Designing a minibinder against a DjlA N-terminal domain-containing protein

The target was a co-chaperone DjlA N-terminal domain-containing protein from Myxococcota.

The target sequence was: MVRFTDAALARLRDRLQHRGERPSVVMPNASASTTQVLEAMHIVTEYGPLCEAMFLVMLADGRVKNVERDVLRGALRTLTDDRVRSNQIESMLDAAARNVAEHGFKARLDEVIHRLKGDPARAELTYVLAAAVAAADDKVVPEEQAVLDTLCEGLGLDEKRVLELMADFTRQA

The site lay across several of its helices, where a largely nonpolar surface was bordered by charged and polar side chains. The binder was a helical miniprotein of 81 residues.

The starting design was: QSSYFDFIYDVYLQLIKNLYRKARKRVKKRNRKRLDEFYRLLMSLLKALKNSDNEAEKEIIIKALKIAVSMFPDDLRRARR

This is the structural model for those sequences.
Amino acid sequence: MVRFTDAALARLRDRLQHRGERPSVVMPNASASTTQVLEAMHIVTEYGPLCEAMFLVMLADGRVKNVERDVLRGALRTLTDDRVRSNQIESMLDAAARNVAEHGFKARLDEVIHRLKGDPARAELTYVLAAAVAAADDKVVPEEQAVLDTLCEGLGLDEKRVLELMADFTRQA
Amino acid sequence: QSSYFDFIYDVYLQLIKNLYRKARKRVKKRNRKRLDEFYRLLMSLLKALKNSDNEAEKEIIIKALKIAVSMFPDDLRRARR
């Protein structure tokens, strides 16, 4: 288990929540360009496992809360330098929900761990951002902590590197 | 069976449907048949992704989908400027 300070986790959560609270921009006519769709397809391939891990943390106690959704949106906007759009994020969350309904929560968590094991830097990032999602409502409930513990153990995370990554996120205010 | 590719399939399906819907509203009548044929190609690639039983093949199909989408505007909307 990685030991974040309450202050560091709260700072990351607050920054991500602020970035995720921004209204989505609806572009009714021009921006369904092939280039935008192709970029979205690359984002889904690159960040899909990360997005799904955060979703599974959100779902751990049976409810997806708006504040958790805001933190998740902020995380994806930060990672993509605002290139991901809100409707694309919603499509990923809808897909994650359907996969849990079809295959079961444990099966989806195991698959996400399997996909992330091959990329330690991505695994560390996923854990830090999932922890921020879990902290969105100031308390990490036991169900969310259990998912975070499963991620930490399954991914074989290096605590020192994870703490350094958290420090990098909170310094960049 | 791994459901990671089911996640990719679901999101790609929505992206491609949205691309087609918007293109279909703007396509000139003379290009409509060609747009529908291209959409059918994308749908057949998505079906192949869903029906494939090995990860290496699924990865190749994902690359093929991205290549096919990248060709979309050259063939169907407005290739000349």
């Amino acid at each position: 288990m990685v030991r974040f300070t309450d202050a560091a986790l709260a700072r990351l959560r607050d920054r991500l929540q602020h970035r995720g609270e921004r209204p989505s921009v609806v572009m009714p006519n021009a921006s369904a360009s092939t280039t935008q769709v192709l970029e979205a397809m690359h984002i889904v391939t690159e960040y899909g496992p990360l997005c799904e891990a955060m979703f599974l943390v959100m779902l751990a106690d049976g409810r997806v809360k708006n504040v958790e959704r805001d933190v998740l949106r902020g995380a994806l906007r930060t990672l993509t330098d605002d290139r991901v759009r809100s409707n694309q994020i919603e499509s990923m969350l809808d897909a994650a929900a359907r996969n849990v309904a079809e295959h079961g929560f444990k099966a989806r968590l195991d698959e996400v761990i399997h996909r992330l094991k091959g990329d330690p830097a991505r695994a560390e990032l996923t854990y830090v951002l999932a922890a921020a999602v879990a902290a969105a409502d100031d308390k990490v409930v036991p169900e969310e902590q259990a998912v975070l513990d499963t991620l930490c153990e399954g991914l074989g995370l290096d605590e020192k590197r994870v703490l350094e990554l958290m420090a990098d996120f909170t310094r960049q205010a | 069976q791994s459901s990671y590719f089911d996640f990719i399939y679901d999101v790609y399906l929505q992206l491609i449907k949205n691309l087609y819907r918007k293109a279909r509203k703007r396509v000139k009548k003379r290009n409509r048949k060609r747009l529908d044929e291209f959409y059918r190609l994308l749908m057949s690639l998505l079906k192949a992704l869903k029906n494939s039983d090995n990860e290496a093949e699924k990865e190749i199909i994902i690359k093929a989908l991205k290549i096919a989408v990248s060709m979309f505007p050259d063939d169907l909307r407005r290739a000349r400027r």

Its first helix ran along the site, setting F7, I8, V11, Y12, L15 and L19 against a surface that included the target's V37, A40, M41, V44, M92 and A95. The binder's N-terminal residues met a polar rim containing the target's H103, R108, E111 and R115, while its third helix approached the target's L38 and M41.

Every structure and outcome here was computed, with no affinity measurements behind them. At each step, a script made one or more substitutions in the incumbent, the leading design at that point, and the variant was compared with it.

Step 1. We began with Y12F, in the binder's first helix. The tyrosine lay against the target's M41 and V44 and hydrogen-bonded to the backbone of M41. Predicted affinity was essentially unchanged, so the starting design remained the incumbent. Phenylalanine lost the hydrogen bond but kept both neighbors and also touched the target's T45, suggesting that the hydroxyl was dispensable when the ring stayed.

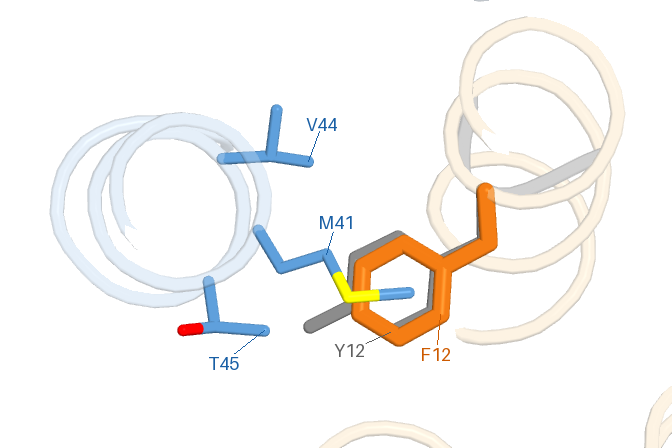
Y12F is shown with the target's M41, V44 and T45, with the old side chain in gray, the new one in orange and target residues in blue. Throughout, dashed lines are the polar contacts of just the one model drawn; the discussion ignores those that don't recur across predictions.

Step 2. R26Q changed an arginine farther along the same helix, one with no persistent partner on the target. The variant ranked level with the incumbent and was set aside. Glutamine found no partner either, so this positive charge apparently mattered little to the interface.

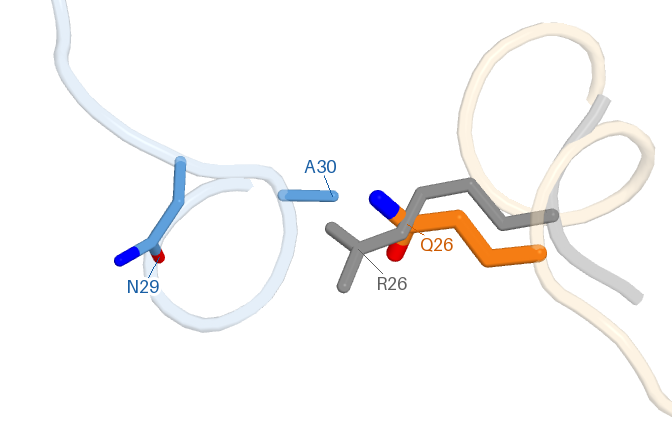
R26Q is shown with the target's N29 and A30.

Step 3. At the binder's N-terminus, S2L replaced a serine that hydrogen-bonded to the target's E111. The modelled interaction held steady, and the serine stayed. Leucine could not form that side-chain bond and made no lasting contact of its own. A hydrogen bond at an exposed edge competes with water, which may explain why losing it cost so little.

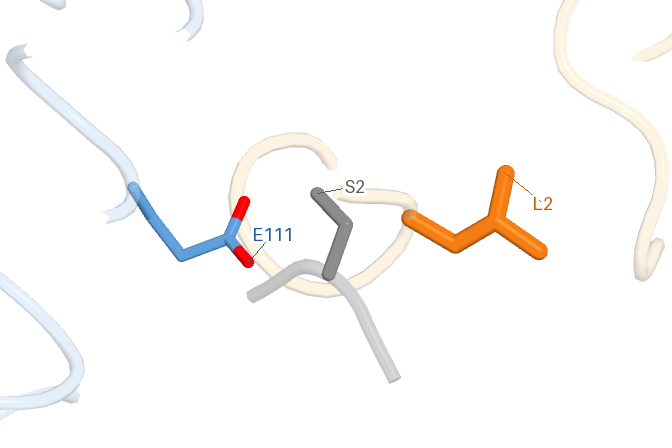
S2L is shown with the target's E111.

Step 4. Y4W enlarged a first-helix ring that rested against the target's P49, E111 and R115. This left predicted affinity about where it had been, and the incumbent stood. Tryptophan kept those neighbors and reached the target's G48 as well. There seemed to be room for a larger ring, but little reward for it.

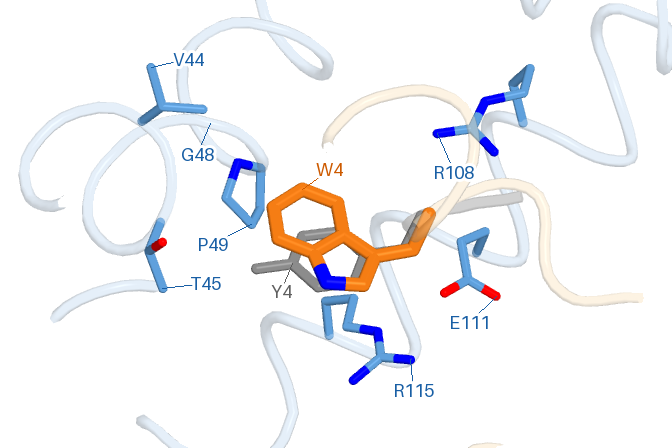
Y4W is shown among target residues including G48, P49, E111 and R115.

Step 5. Next, Y12F was paired with V69F. The binder's Y12 had its hydrogen bond to the target's M41 and its contacts with M41 and V44, while V69, in the third helix, also touched M41. The pair ranked worse and was dropped. The binder could not be placed reliably, so there were no new contacts to interpret. Since Y12F alone had been neutral, suspicion fell on the bulk added at 69, or on the combination.

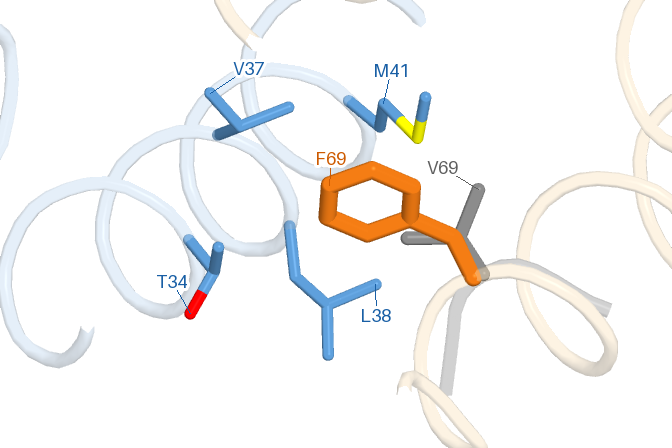
V69F, one of this step's substitutions, is shown with the target's T34, V37, L38 and M41.

Step 6. K66S shortened a third-helix lysine that stretched across the target's L38, M41 and H42 and hydrogen-bonded to H42 and T45. Predicted affinity hardly moved, and the lysine was retained. Serine only grazed the target's L38 and M41. Elsewhere, the binder's V69 picked up the target's L38, and the binder's E55 came near the like-charged target residue E111. Either the lysine contributed less than its contacts implied, or adjustments elsewhere made up for it.

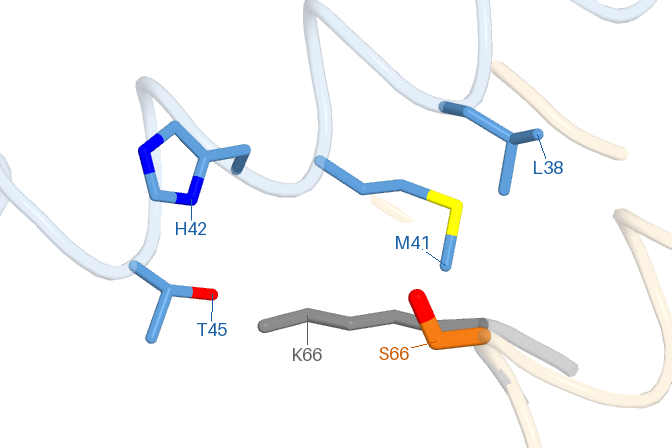
K66S is shown with the target's L38, M41, H42 and T45.

Step 7. A23L put a larger hydrophobic side chain in the first helix, where alanine had no regular contact with the target. The modelled interaction got stronger, and this variant became the incumbent. Leucine also stayed clear of the target. However, the binder's L19 gained contact with the target's T34, and its V69 with the target's L38, while its D10 stopped nestling against the target's R98 but kept their salt bridge. The benefit was presumably indirect, perhaps through the way the binder's own helices sat together.

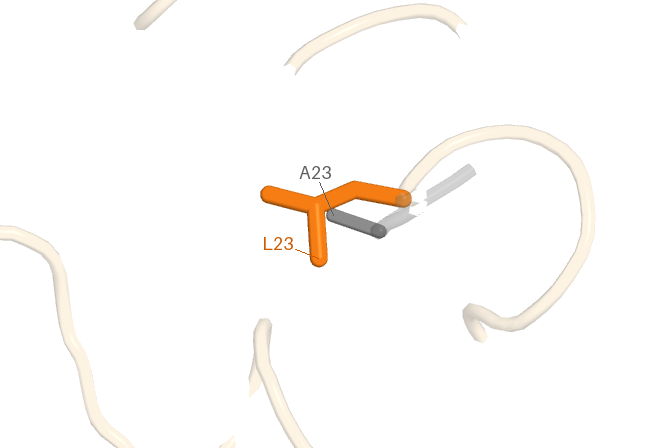
A23L is shown with no target residue near enough to be drawn.

Step 8. With L23 in place, V69F was tried alone. The binder's valine now touched the target's L38 and M41. Predicted affinity decreased, and the substitution was rejected. Phenylalanine added the target's V37 to those contacts, and the binder's Q14 gained a hydrogen bond to the target's S91. But the binder's L15 lost touch with the target's M41, and its K66 lost the bond to the target's H42. The ring probably crowded its neighbors, which would also fit step 5.

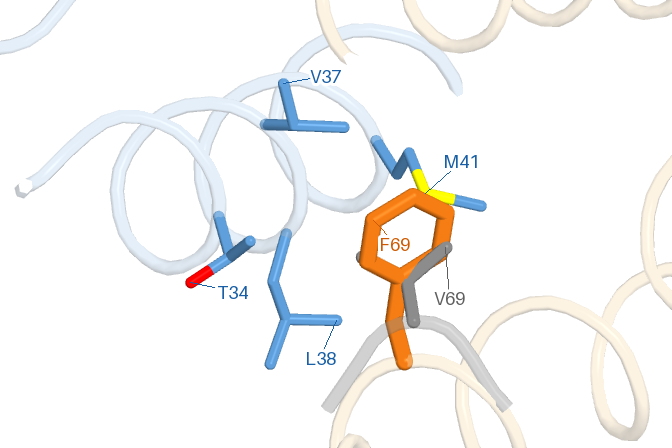
V69F is shown with the target's T34, V37, L38 and M41.

Step 9. F7Y and Y12G changed two aromatic residues of the first helix together. F7 sat among the target's V44, G48, M92, A95 and A96, and Y12 still covered the target's M41 and V44, bonding to the M41 backbone. The variant ranked far worse and was discarded. No dependable binding arrangement emerged. Tyrosine may have pushed a hydroxyl into a nonpolar pocket, while glycine removed a ring and tends to loosen helices. The blame could not be divided between them.

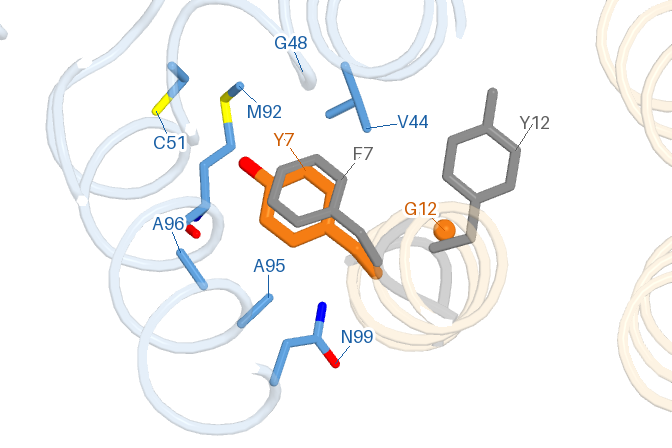
F7Y and Y12G are shown with target residues including V44, G48, M92, A95 and A96.

Step 10. Another first-helix pair followed, I8H and D10Q. I8 lay against the target's V44 and T45, and D10 formed the salt bridge to the target's R98. Together the substitutions were predicted to destabilize the complex severely, so neither was kept. Histidine touched only the target's V44, and glutamine leaned on the target's A95 and R98 without the charge pairing. New contacts elsewhere, including a hydrogen bond from the binder's Y12 to the target's T45, did not compensate. Poorer hydrophobic fit, the lost salt bridge or both could have been responsible.

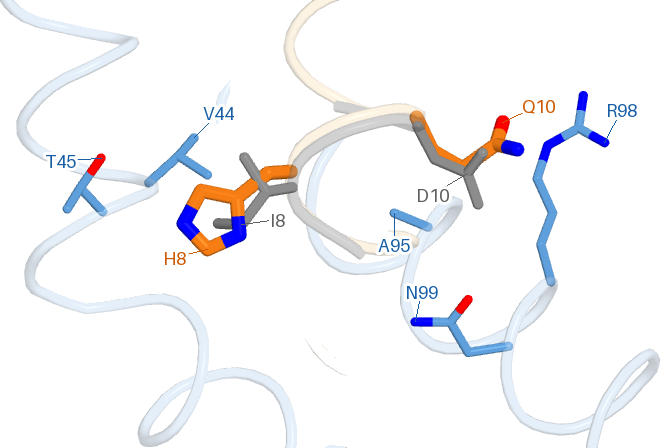
I8H and D10Q are shown with the target's V44, T45, A95, R98 and N99.

Step 11. Y4K and L19F altered both ends of the first helix's contact strip. Y4 touched the target's P49, E111 and R115, with a backbone hydrogen bond to E111, while L19 met the target's S33, T34 and V37. The modelled interaction got weaker, leaving the incumbent in place. Lysine retained only the target's R115, itself positive, and phenylalanine traded the target's S33 for A32. The binder's S2, S3 and I8 also lost contacts. The N-terminal end may have loosened without its ring, although L19F could equally have contributed.

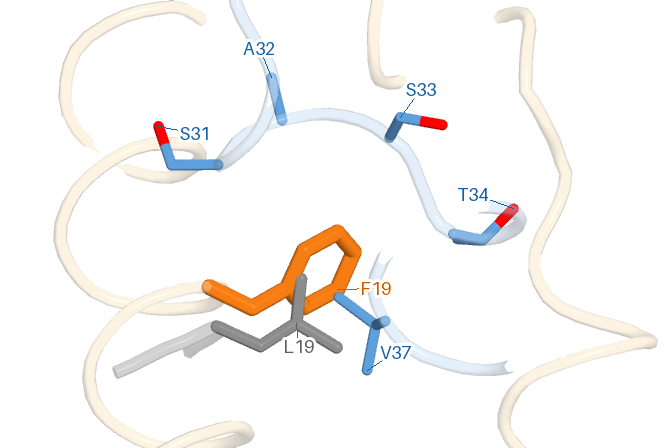
L19F, one of this step's substitutions, is shown with target residues including A32, S33, T34 and V37.

Step 12. E55R reversed a charge in the third helix, where the incumbent's glutamate formed a salt bridge with the target's R115. The reversal was predicted to destabilize the complex and was not adopted. The new arginine sat close to that same target arginine, and the binder's D10 settled back against the target's R98. Exchanging attraction for repulsion was the likely cause of the decline.

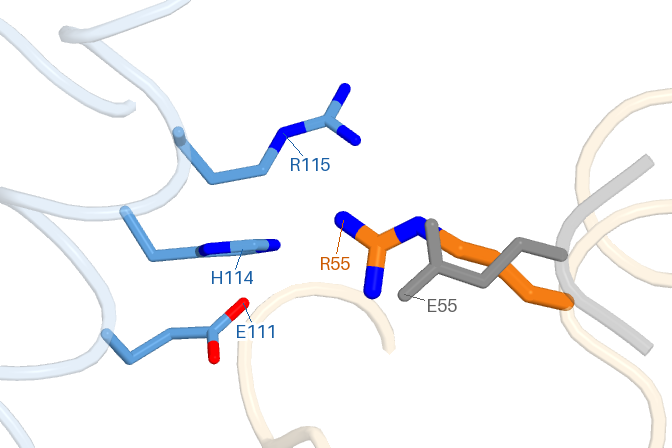
E55R is shown with the target's E111, H114 and R115.

Step 13. S70A removed a hydroxyl from a third-helix residue that just brushed the target's L38. The two designs ranked much alike, so serine stayed. Alanine made the same glancing contact, and the binder's V69 reached the target's T34. Either small side chain seemed adequate at this margin.

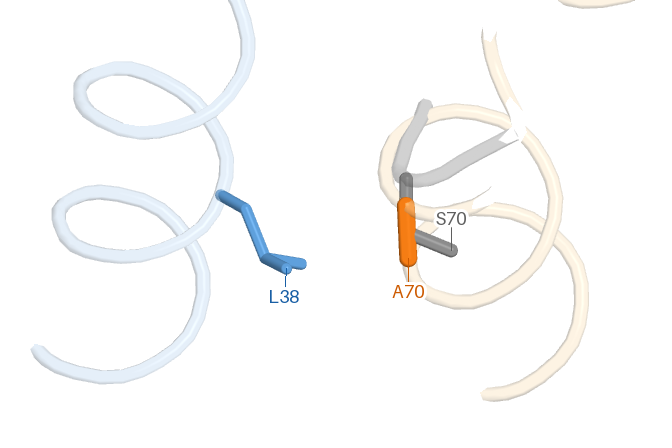
S70A is shown with the target's L38.

Step 14. L15M came together with R77Q. L15, in the first helix, touched the target's A40 and M41, and R77, in the C-terminal loop, rested against the target's T34. Predicted affinity increased, and both substitutions entered the incumbent. Methionine kept only the contact with the target's A40. Glutamine stayed against the target's T34 and hydrogen-bonded to both its backbone and its side chain. An amide suits a threonine well, making those bonds a plausible explanation, but neither substitution was tested alone.

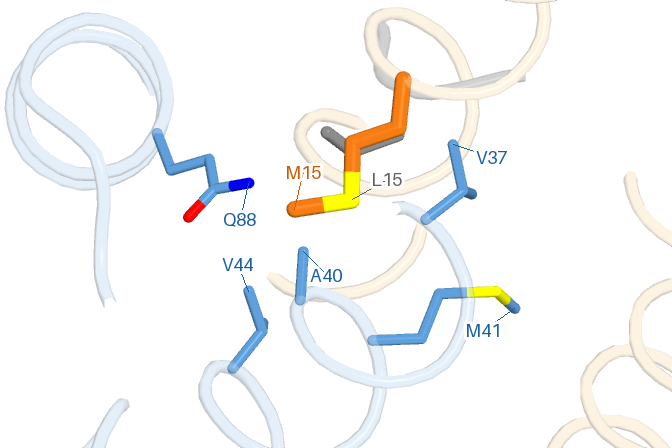
L15M, one of this step's substitutions, is shown with the target's V37, A40, M41, V44 and Q88.

Step 15. L19E introduced a charge where the binder's leucine lay against the target's T34 and V37. This variant ranked worse, and leucine was retained. Glutamate touched the target's S33 and V37 and hydrogen-bonded to S33, but lost T34. The new bond probably could not repay the cost of placing a carboxylate beside a nonpolar valine.

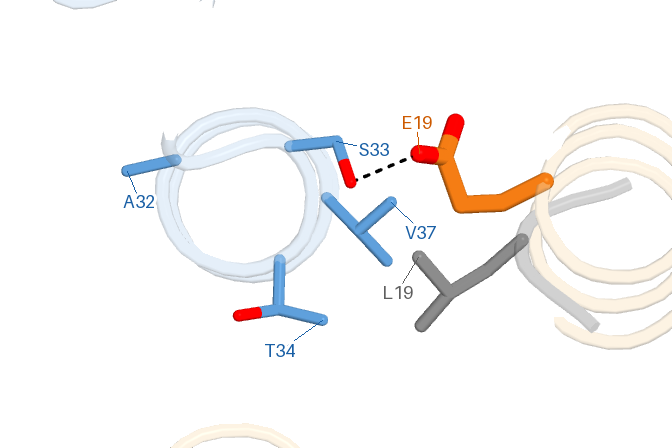
L19E is shown with the target's A32, S33, T34 and V37.

Step 16. K22E reversed the charge of a first-helix lysine that touched the target's A32. The substitution was predicted to stabilize the complex and was carried forward. Glutamate had no sustained contact with the target, so the contacts did not explain the gain. Longer-range electrostatics, or pairing with the binder's own nearby basic residues, might have played a part.

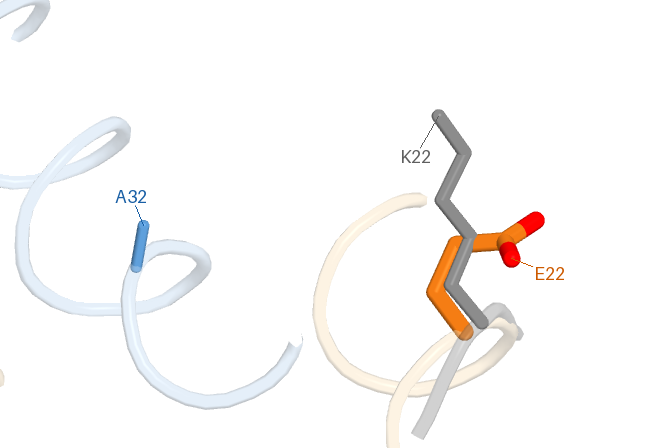
K22E is shown with the target's A32.

Step 17. Y12F returned in the updated incumbent, where the tyrosine still touched the target's M41 and V44 and bonded to the M41 backbone. Once again the modelled interaction was about as strong as before, and tyrosine stayed. Phenylalanine added the target's T45, while the binder's I16 reached the target's M41 and its V69 the target's V37. As in step 1, extra nonpolar contact may have balanced the missing hydrogen bond.

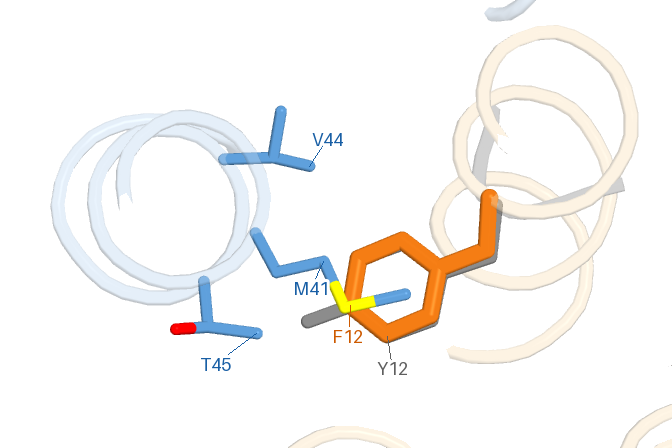
Y12F is shown with the target's M41, V44 and T45.

The best design overall was therefore the incumbent from step 16, carrying L15M, K22E, A23L and R77Q. It ranked far better than the starting design, and its interface was predicted with confidence.

The final sequence was: QSSYFDFIYDVYLQMIKNLYRELRKRVKKRNRKRLDEFYRLLMSLLKALKNSDNEAEKEIIIKALKIAVSMFPDDLQRARR

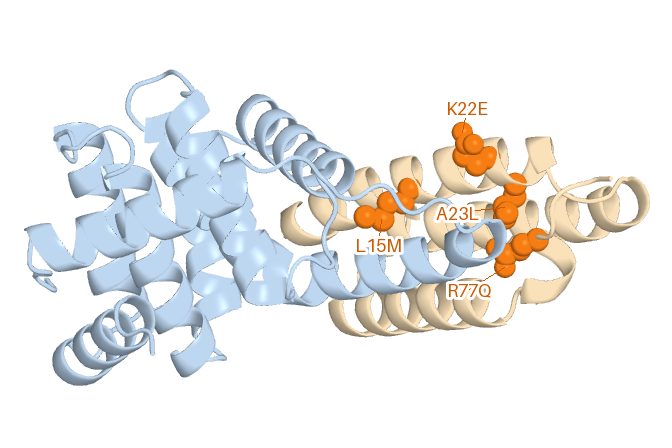
The whole final complex is shown with the target in pale blue, the binder in pale orange and the side chains that differ from the start as orange spheres.

What, then, did this target want from a binder? The predictions favored a helix with a hydrophobic face, with the binder's F7, I8, V11 and Y12 covering the surface around the target's M41, V44 and M92, and M15 and L19 extending toward the target's A40 and V37. Either tyrosine or phenylalanine served at binder position 12, and tyrosine or tryptophan at 4. Leucine was preferred to glutamate at 19, and compact valine to phenylalanine at 69. The largest predicted losses came from F7Y with Y12G and I8H with D10Q, which argued for preserving those positions, although their individual roles remained unresolved.

Around that core, the predictions favored acidic binder residues facing the target's arginines. D10 paired with the target's R98, and E55 with its R115, a role E59 filled in the final model. Glutamine at binder position 77 hydrogen-bonded to the target's T34, though its benefit could not be separated from that of M15. Leucine at 23 and glutamate at 22 were favored without direct contact, whereas the side-chain hydrogen bonds of the binder's S2, Y12 and K66 each appeared expendable. The clearest things to avoid, by these predictions, were a bulky ring at 69, a negative charge at 19 and a positive charge at 55.